# Editing a minibinder against an Aeromicrobium STAS domain-containing protein

Target sequence: MQTDFQFSCDPPLAQVRIFGELDPSTTAHLADVLECLATRGCTRVEVDVEEVTYVDESNLRVLRDEQLRLRARGGDLEVVGDSDYHRVVARRAGCADLFPSSLAEDAEPWEGVGS

Starting binder: DRRRDRRALRRFARALRRAGDGGTVRIKLPVTRETAQRIFRRAVRLLLRNIDPGDEAALVTVRVPVPDDDTVTLRVRYTQRRRRRRRRR

Predicted starting complex, target first:
Amino acid sequence: MQTDFQFSCDPPLAQVRIFGELDPSTTAHLADVLECLATRGCTRVEVDVEEVTYVDESNLRVLRDEQLRLRARGGDLEVVGDSDYHRVVARRAGCADLFPSSLAEDAEPWEGVGS
Amino acid sequence: DRRRDRRALRRFARALRRAGDGGTVRIKLPVTRETAQRIFRRAVRLLLRNIDPGDEAALVTVRVPVPDDDTVTLRVRYTQRRRRRRRRR
Repeated sequence: MQTDFQFSCDPPLAQVRIFGELDPSTTAHLADVLECLATRGCTRVEVDVEEVTYVDESNLRVLRDEQLRLRARGGDLEVVGDSDYHRVVARRAGCADLFPSSLAEDAEPWEGVGS
Repeated sequence: DRRRDRRALRRFARALRRAGDGGTVRIKLPVTRETAQRIFRRAVRLLLRNIDPGDEAALVTVRVPVPDDDTVTLRVRYTQRRRRRRRRR
């Protein structure tokens, strides 16, 4: 399988869409794209993973690490387009908070009876 | 190897300019695996410098190179429509 990074950069905003597989062979390349966007002045980054068919924990940690770095400077990295598969892998990798919908879904629907 | 890297990047930059308002740019670069990652990073940086700030129509697609012997393939799809908005000379 092949991996593509699609991105736009309108500082301070950037959008990244990833296609294909994120495995250990892509880890450095993903980090490079993110570093280049940050160097260009893109401090608010959106990463769309809707087309990612496989992701490993090393690539998730690259995303989490960049998110932390950008937040330390008043920015952010937000991951969108996640599926149940992505959220399961993130949970196993200790990166569940990369996916806000995962957190909201975990907080989902109590029977409201107890209020 | 630095001369190969610089020559490869110049060929890439020339191909990008020829695409003009958009298109797909594919360049096969006969380089080593170690050099491929360095070229990938430089290619991304070059592509980002070619995006006009404030032009959200600019979209860059970069394929992660698959190393074989001395060959790395960089594939770039470049779509850009709104360069006239930012005419500054």

All structures and binding outcomes here are computational predictions, and none was measured.

## Candidate 1: Q37P, L47A, V66E

Q37, in the binder's second helix, grazed target A28 and D32. Neither L47 in that helix nor loop residue V66 had a stable partner.

The modelled interface improved greatly, and this became the baseline. P37 brushed target H29 and D32, E66 brushed M1 and Q2, and A47 stayed clear. Binder P53 gained packing on target R40, while L59 replaced V62 against target F7. These modest changes do not explain so large a gain.

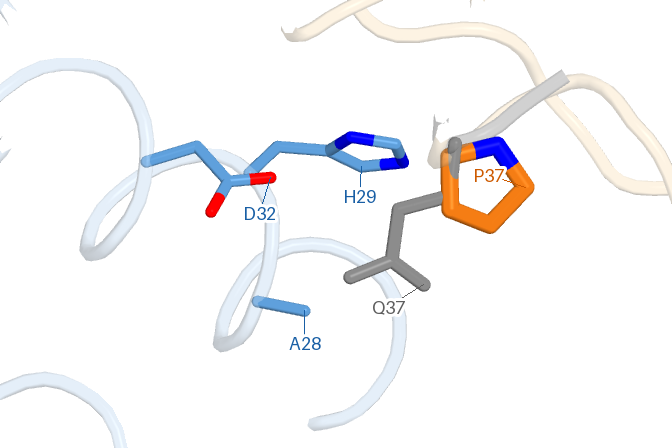
Q37P beside target A28, H29 and D32, with the old side chain gray, the new one orange and target residues blue. Throughout, dashed lines are the polar contacts of just the one model drawn; the text follows the consensus of the predictions, so the two can differ.

## Candidate 2: A36T, V44Y, I51E

On the second helix, A36 grazed target H29 and V44 packed against F7, V33 and C36. Loop residue I51 made a backbone hydrogen bond to target R40.

This candidate ranked worse. Y44 added target D32 to its partners, but T36 and E51 made no lasting contact, and binder F40 lost target F5 and V33. The bulky tyrosine may have crowded F40 off that hydrophobic patch.

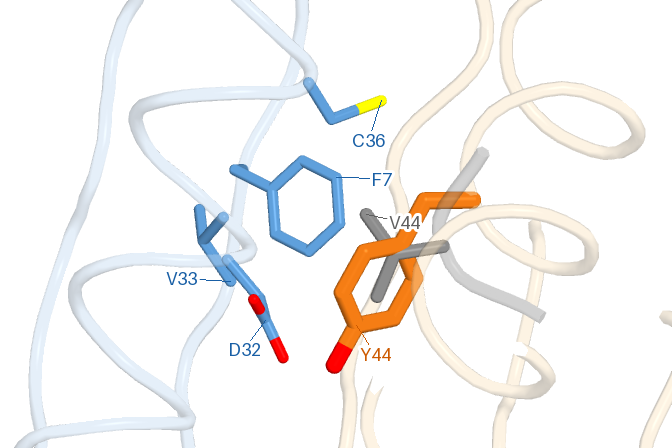
V44Y with target F7, D32, V33 and C36.

## Candidate 3: A36V, R45K, V60P

Helix residues A36 and R45 lightly touched target H29 and C36, respectively. V60, in the binder's second strand, packed on target F7 and paired with its backbone.

The modelled interface deteriorated sharply. V36 still grazed H29, K45 packed on C36, and P60 kept both kinds of contact with F7, but binder V62 shifted its packing from target F5 to F7. Proline lacks a backbone NH, so it plausibly compromised the strand pairing.

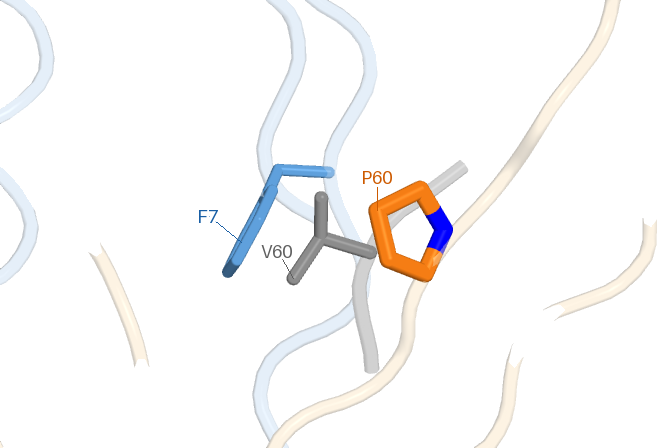
V60P next to target F7.

## Candidate 4: V60D, R63Q

Both edits lay in the second strand. V60 sat against target F7, while R63 packed on Q2 and D4, hydrogen-bonding to the former and forming a salt bridge with the latter.

The result was far inferior by the score, and the binder could not be placed reliably. Putting a charge against an aromatic ring and removing a salt bridge could each have been costly.

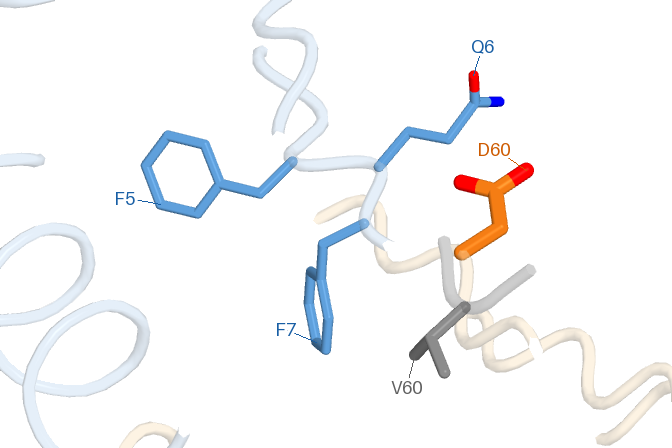
V60D, laid onto the earlier design's pose, with target F5, Q6 and F7.

## Candidate 5: P37A, R49E, R63M

P37 skimmed target H29 and D32, loop residue R49 skimmed R40, and R63 held Q2 and D4.

The candidate ranked much worse. A37 and E49 made only glancing contacts. M63 still packed on Q2 and D4 but lost both polar interactions, suggesting that a long side chain alone is insufficient there. Binder V62 and P65 also lost their packing on target F5 and H29, respectively.

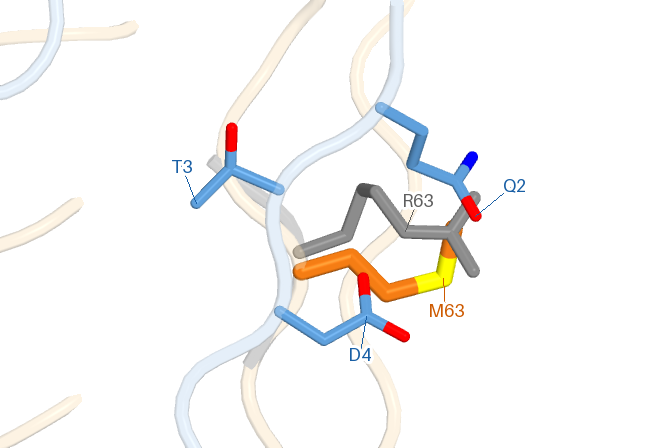
R63M with target Q2, T3 and D4.

## Candidate 6: A36Y, V60I

Both edits enlarged a side chain: A36 lay at the edge of target H29, and V60 rested on F7.

The modelled interface deteriorated badly. Y36 packed on H29 and I60 preserved the F7 contacts, yet binder F40 and V62 both came off target F5. The tyrosine may have disturbed the helix's seating, though its effect was not isolated.

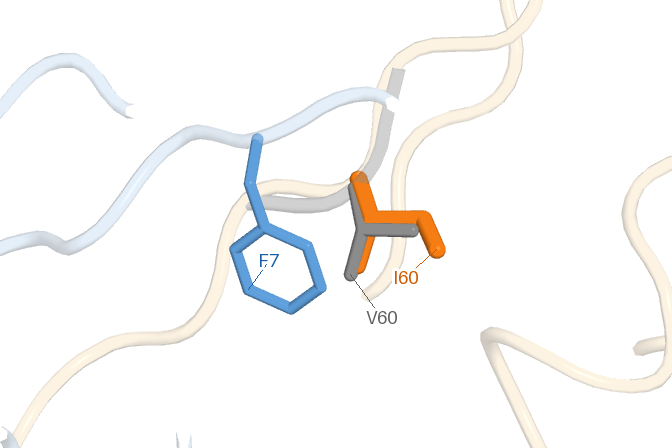
V60I against target F7.

## Candidate 7: F40H, R41K, E66I

On the binder's helix, F40 packed against target F5, H29 and V33, and R41 against D32. Loop residue E66 brushed M1 and Q2.

By the score, this was far inferior. H40 hydrogen-bonded to H29 but abandoned F5 and V33. K41 kept D32 and added a salt bridge to target E35, while I66 only grazed M1. The new polar bonds probably could not replace phenylalanine's hydrophobic packing.

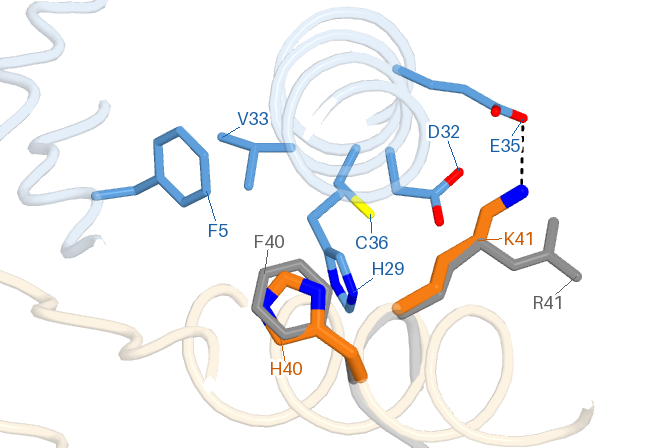
F40H and R41K with target F5, H29, D32, V33, E35 and C36.

## Candidate 8: A8S, E66S

A8, in the binder's first helix, had no persistent target contact. E66 lay loosely beside target M1 and Q2.

This pair ranked better and became the baseline. Neither serine touched the target steadily, but the interface lengthened: binder A58 paired with the backbone of target C9, L48 packed on C9, and A57 packed on D10. Binder L59 left target Q6 and F7, and P53 left R40. Longer strand pairing may explain the gain, though how the serines favored it is unclear.

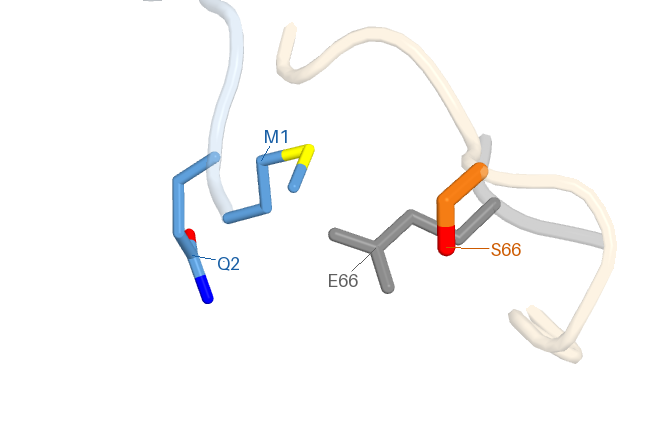
E66S near target M1 and Q2.

## Candidate 9: R41H, L48M, V62F

Helix residue R41 formed a salt bridge with target D32, and L48 nestled among F7, C9, C36, L37 and R40. Strand residue V62 packed on target F5 and paired with its backbone.

The ranking was far worse. H41 lost the salt bridge, and M48 lost C36. F62 reached both F5 and F7, while binder F40 lost F5, perhaps because the two large rings competed for space.

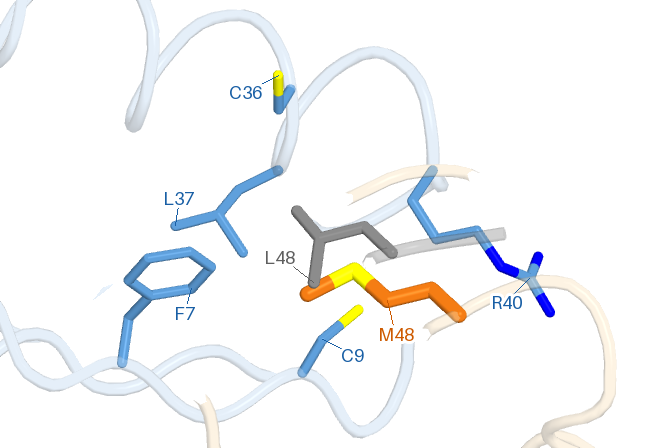
L48M among target F7, C9, C36, L37 and R40.

## Candidate 10: D52E, R82G

Binder D52 and R82 were loop residues without steady target partners.

The modelled interface was essentially unchanged in rank, so the baseline stayed. Neither replacement engaged the target. Packing of binder V64 on target D4 and of P67 on S25 disappeared, suggesting that those contacts contributed little.

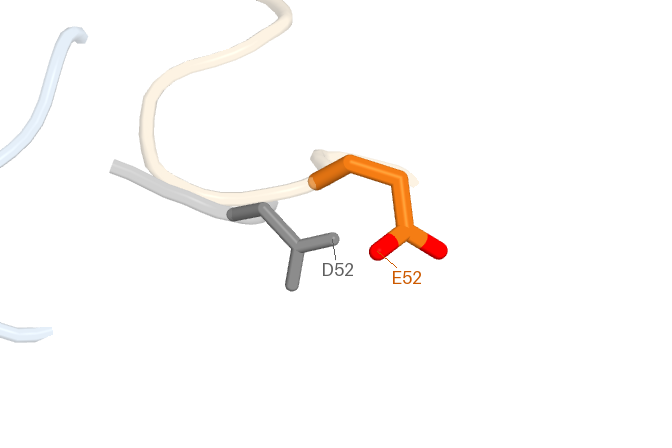
D52E, with no target residue close enough to draw.

## Candidate 11: E56F, L59G, R63K

Along the second strand, E56 grazed target C9 and D10, L59 packed on S8, and R63 engaged Q2 and D4.

This candidate ranked far below the baseline. F56 lost contact, G59 only brushed target F7, and the A58 backbone bond to target C9 vanished. Despite keeping a positive charge, K63 merely skimmed Q2, T3 and D4. Glycine may have loosened the strand, and lysine may lack the necessary reach and hydrogen-bonding geometry.

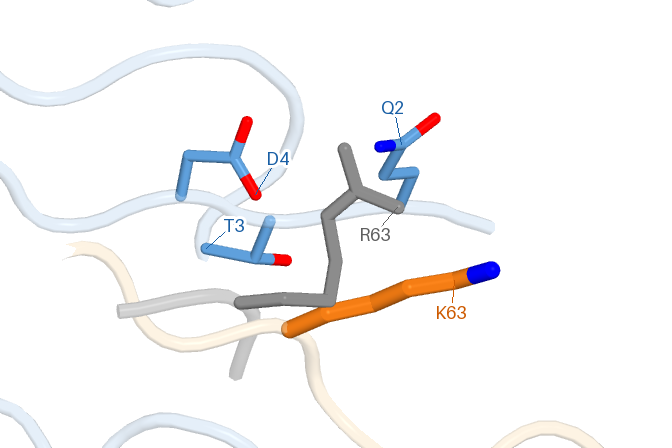
R63K with target Q2, T3 and D4.

## Candidate 12: V60I, D69P

V60 was paired with target F7, whereas loop residue D69 had no regular partner.

The modelled interface deteriorated severely, and the binder shifted. I60 ended up loosely beside target T3, D4 and F5, and contacts with S8, C9 and D10 were lost. P69 remained off the target, so any effect it had was presumably indirect, through the binder's backbone.

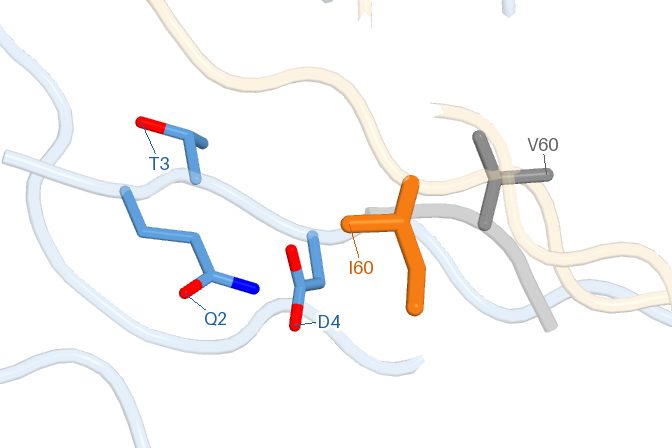
V60I with target Q2, T3 and D4, the old binder laid onto the new pose.

## Candidate 13: L59V, V62P

Strand residue L59 packed on target S8, and V62 paired with F5.

The design proved far inferior by the score. The strand slipped, with V59 now bonded to the F5 backbone and packed on F7, and P62 grazing target M1 and Q2. Binder A58 and V60 lost their backbone bonds to target C9 and F7. Proline's missing NH probably made the original alignment unfavorable.

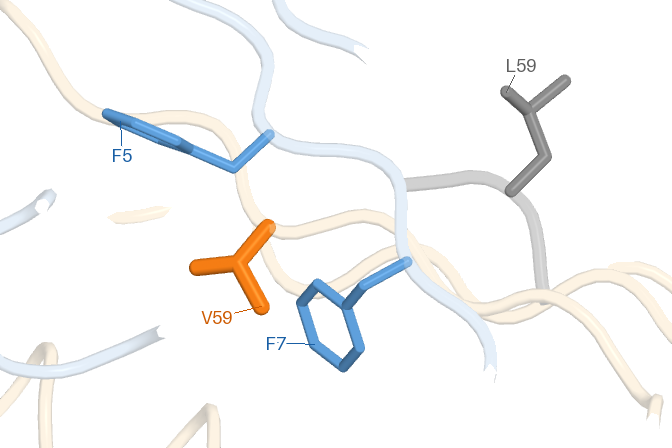
L59V with target F5 and F7, the old binder laid onto the new pose.

## Candidate 14: A57L, L59V

Strand residues A57 and L59 rested on target D10 and S8, respectively.

The pair ranked worse. L57 lost contact and V59 packed on target Q6. Binder G54 gained a backbone hydrogen bond to target D10, but the A58 bond to C9 and V62 packing on F5 were lost. Leucine may fit this end of the strand less well than alanine.

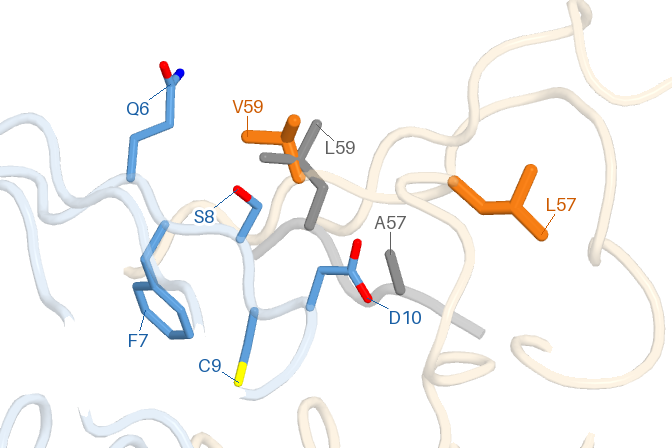
L59V and A57L with target Q6, F7, S8, C9 and D10.

## Candidate 15: R45E, L59T, V60I

Helix residue R45 packed on target C36, while L59 and V60 lay against S8 and F7.

The ranking was about level, and the baseline was kept. E45 still packed on C36 despite the charge reversal, T59 brushed target Q6 through S8, and I60 retained both F7 interactions. Isoleucine can therefore fit at 60, suggesting that the losses in candidates 6 and 12 depended on the accompanying edits.

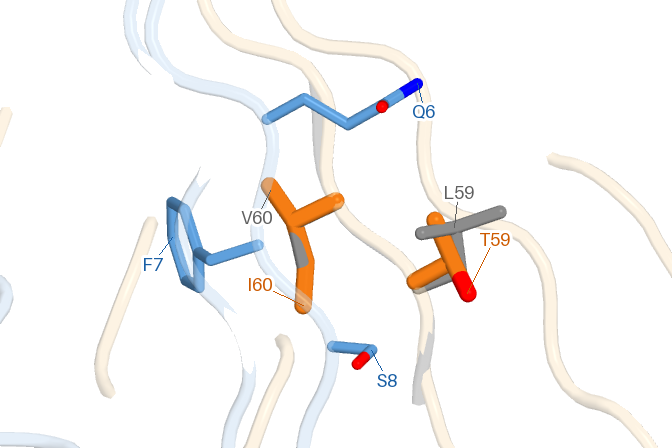
V60I and L59T with target Q6, F7 and S8.

## Candidate 16: R41K, A58F

R41 made the helix's salt bridge to target D32, and A58 made the strand's backbone bond to C9.

The modelled interface deteriorated. K41 formed salt bridges with both target D32 and E35. F58 packed on target S8 and C9 but lost the backbone bond, and binder L48 also left C9. The ring may have wedged the strands apart.

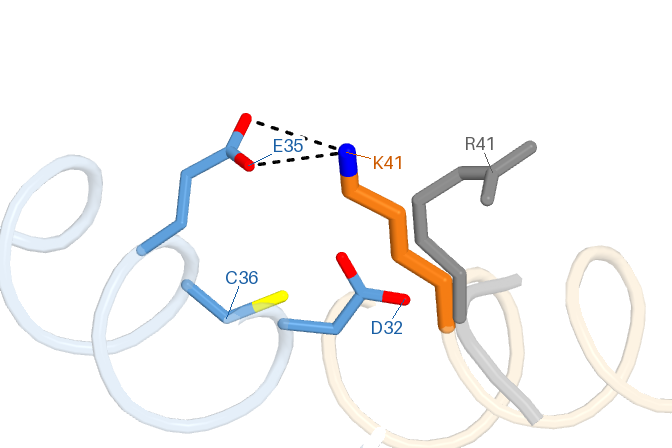
R41K with target D32, E35 and C36.

## Candidate 17: I51L, T61I, R63Y

Loop residue I51 packed on target C9. In the strand, T61 grazed F5 and Q6, and R63 held Q2 and D4.

This combination ranked much worse, and the binder moved. Y63 landed on target H29, L51 and I61 made only light contacts, and pairing with C9 was lost. Removing arginine's polar bonds may have let the strand slide.

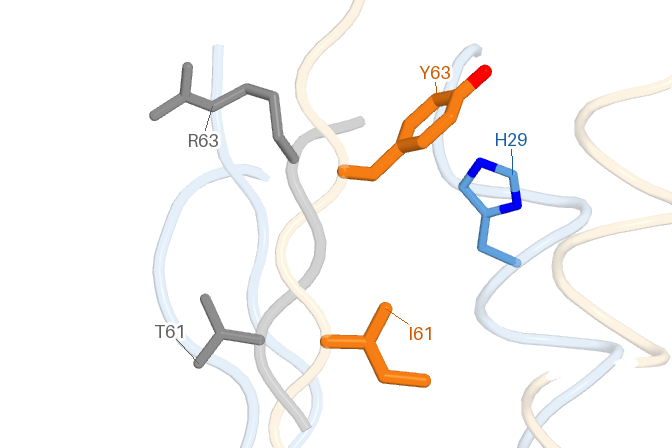
R63Y and T61I with target H29, the old binder laid onto the new pose.

## Candidate 18: P37A, L46V, R81L

In the helix, P37 brushed target H29 and D32, and L46 had no steady partner. Loop residue R81 formed a salt bridge with target D10.

The candidate was greatly inferior by the score. A37 kept its light contacts, V46 stayed clear, and L81 lost D10. Binder A57 and A58 also lost their hold on target D10 and C9. The salt bridge may have secured that end, although P37A also appeared in the much weaker-ranking candidate 5.

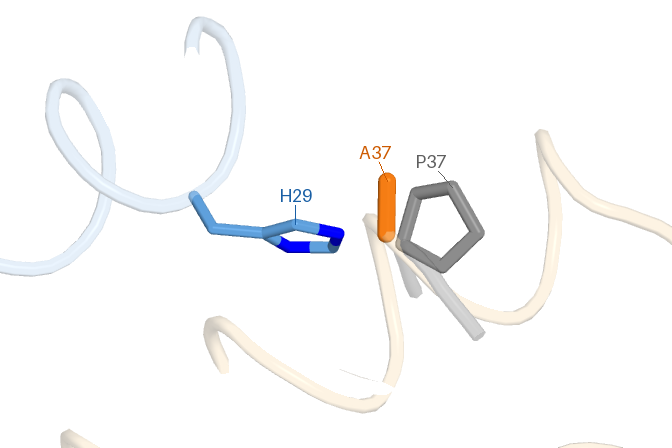
P37A near target H29.

## What the predictions favor

Candidate 8 was best overall. It carried A8S, Q37P, L47A and V66S relative to the start, ranked far better, and had a confidently predicted interface.

Final binder: DRRRDRRSLRRFARALRRAGDGGTVRIKLPVTRETAPRIFRRAVRLALRNIDPGDEAALVTVRVPSPDDDTVTLRVRYTQRRRRRRRRR

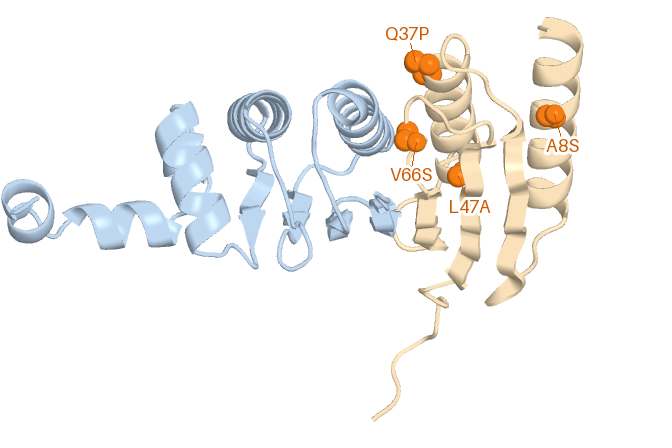
The final complex, target pale blue and binder pale orange, with side chains that differ from the start as orange spheres.

The predictions favor a binder strand paired along the target's N-terminal segment: A58 with C9, V60 with F7, V62 with F5 and V64 with T3. Small residues suit binder positions 57 and 58, valine suits 62, and valine or isoleucine fits 60.

Alongside it, binder F40, V44 and L48 supply hydrophobic packing across target F5, F7, V33, C36 and L37. Arginines at binder 41, 63 and 81 meet target D32, D4 and D10. Every candidate replacing R63 ranked far worse, even with lysine.

Because edits came in groups, individual blame remains uncertain. Still, the models argue against proline or glycine in the pairing strand, polar residues at binder 40 or 60, larger residues at 36, and extra aromatic bulk at 44, 58 or 62.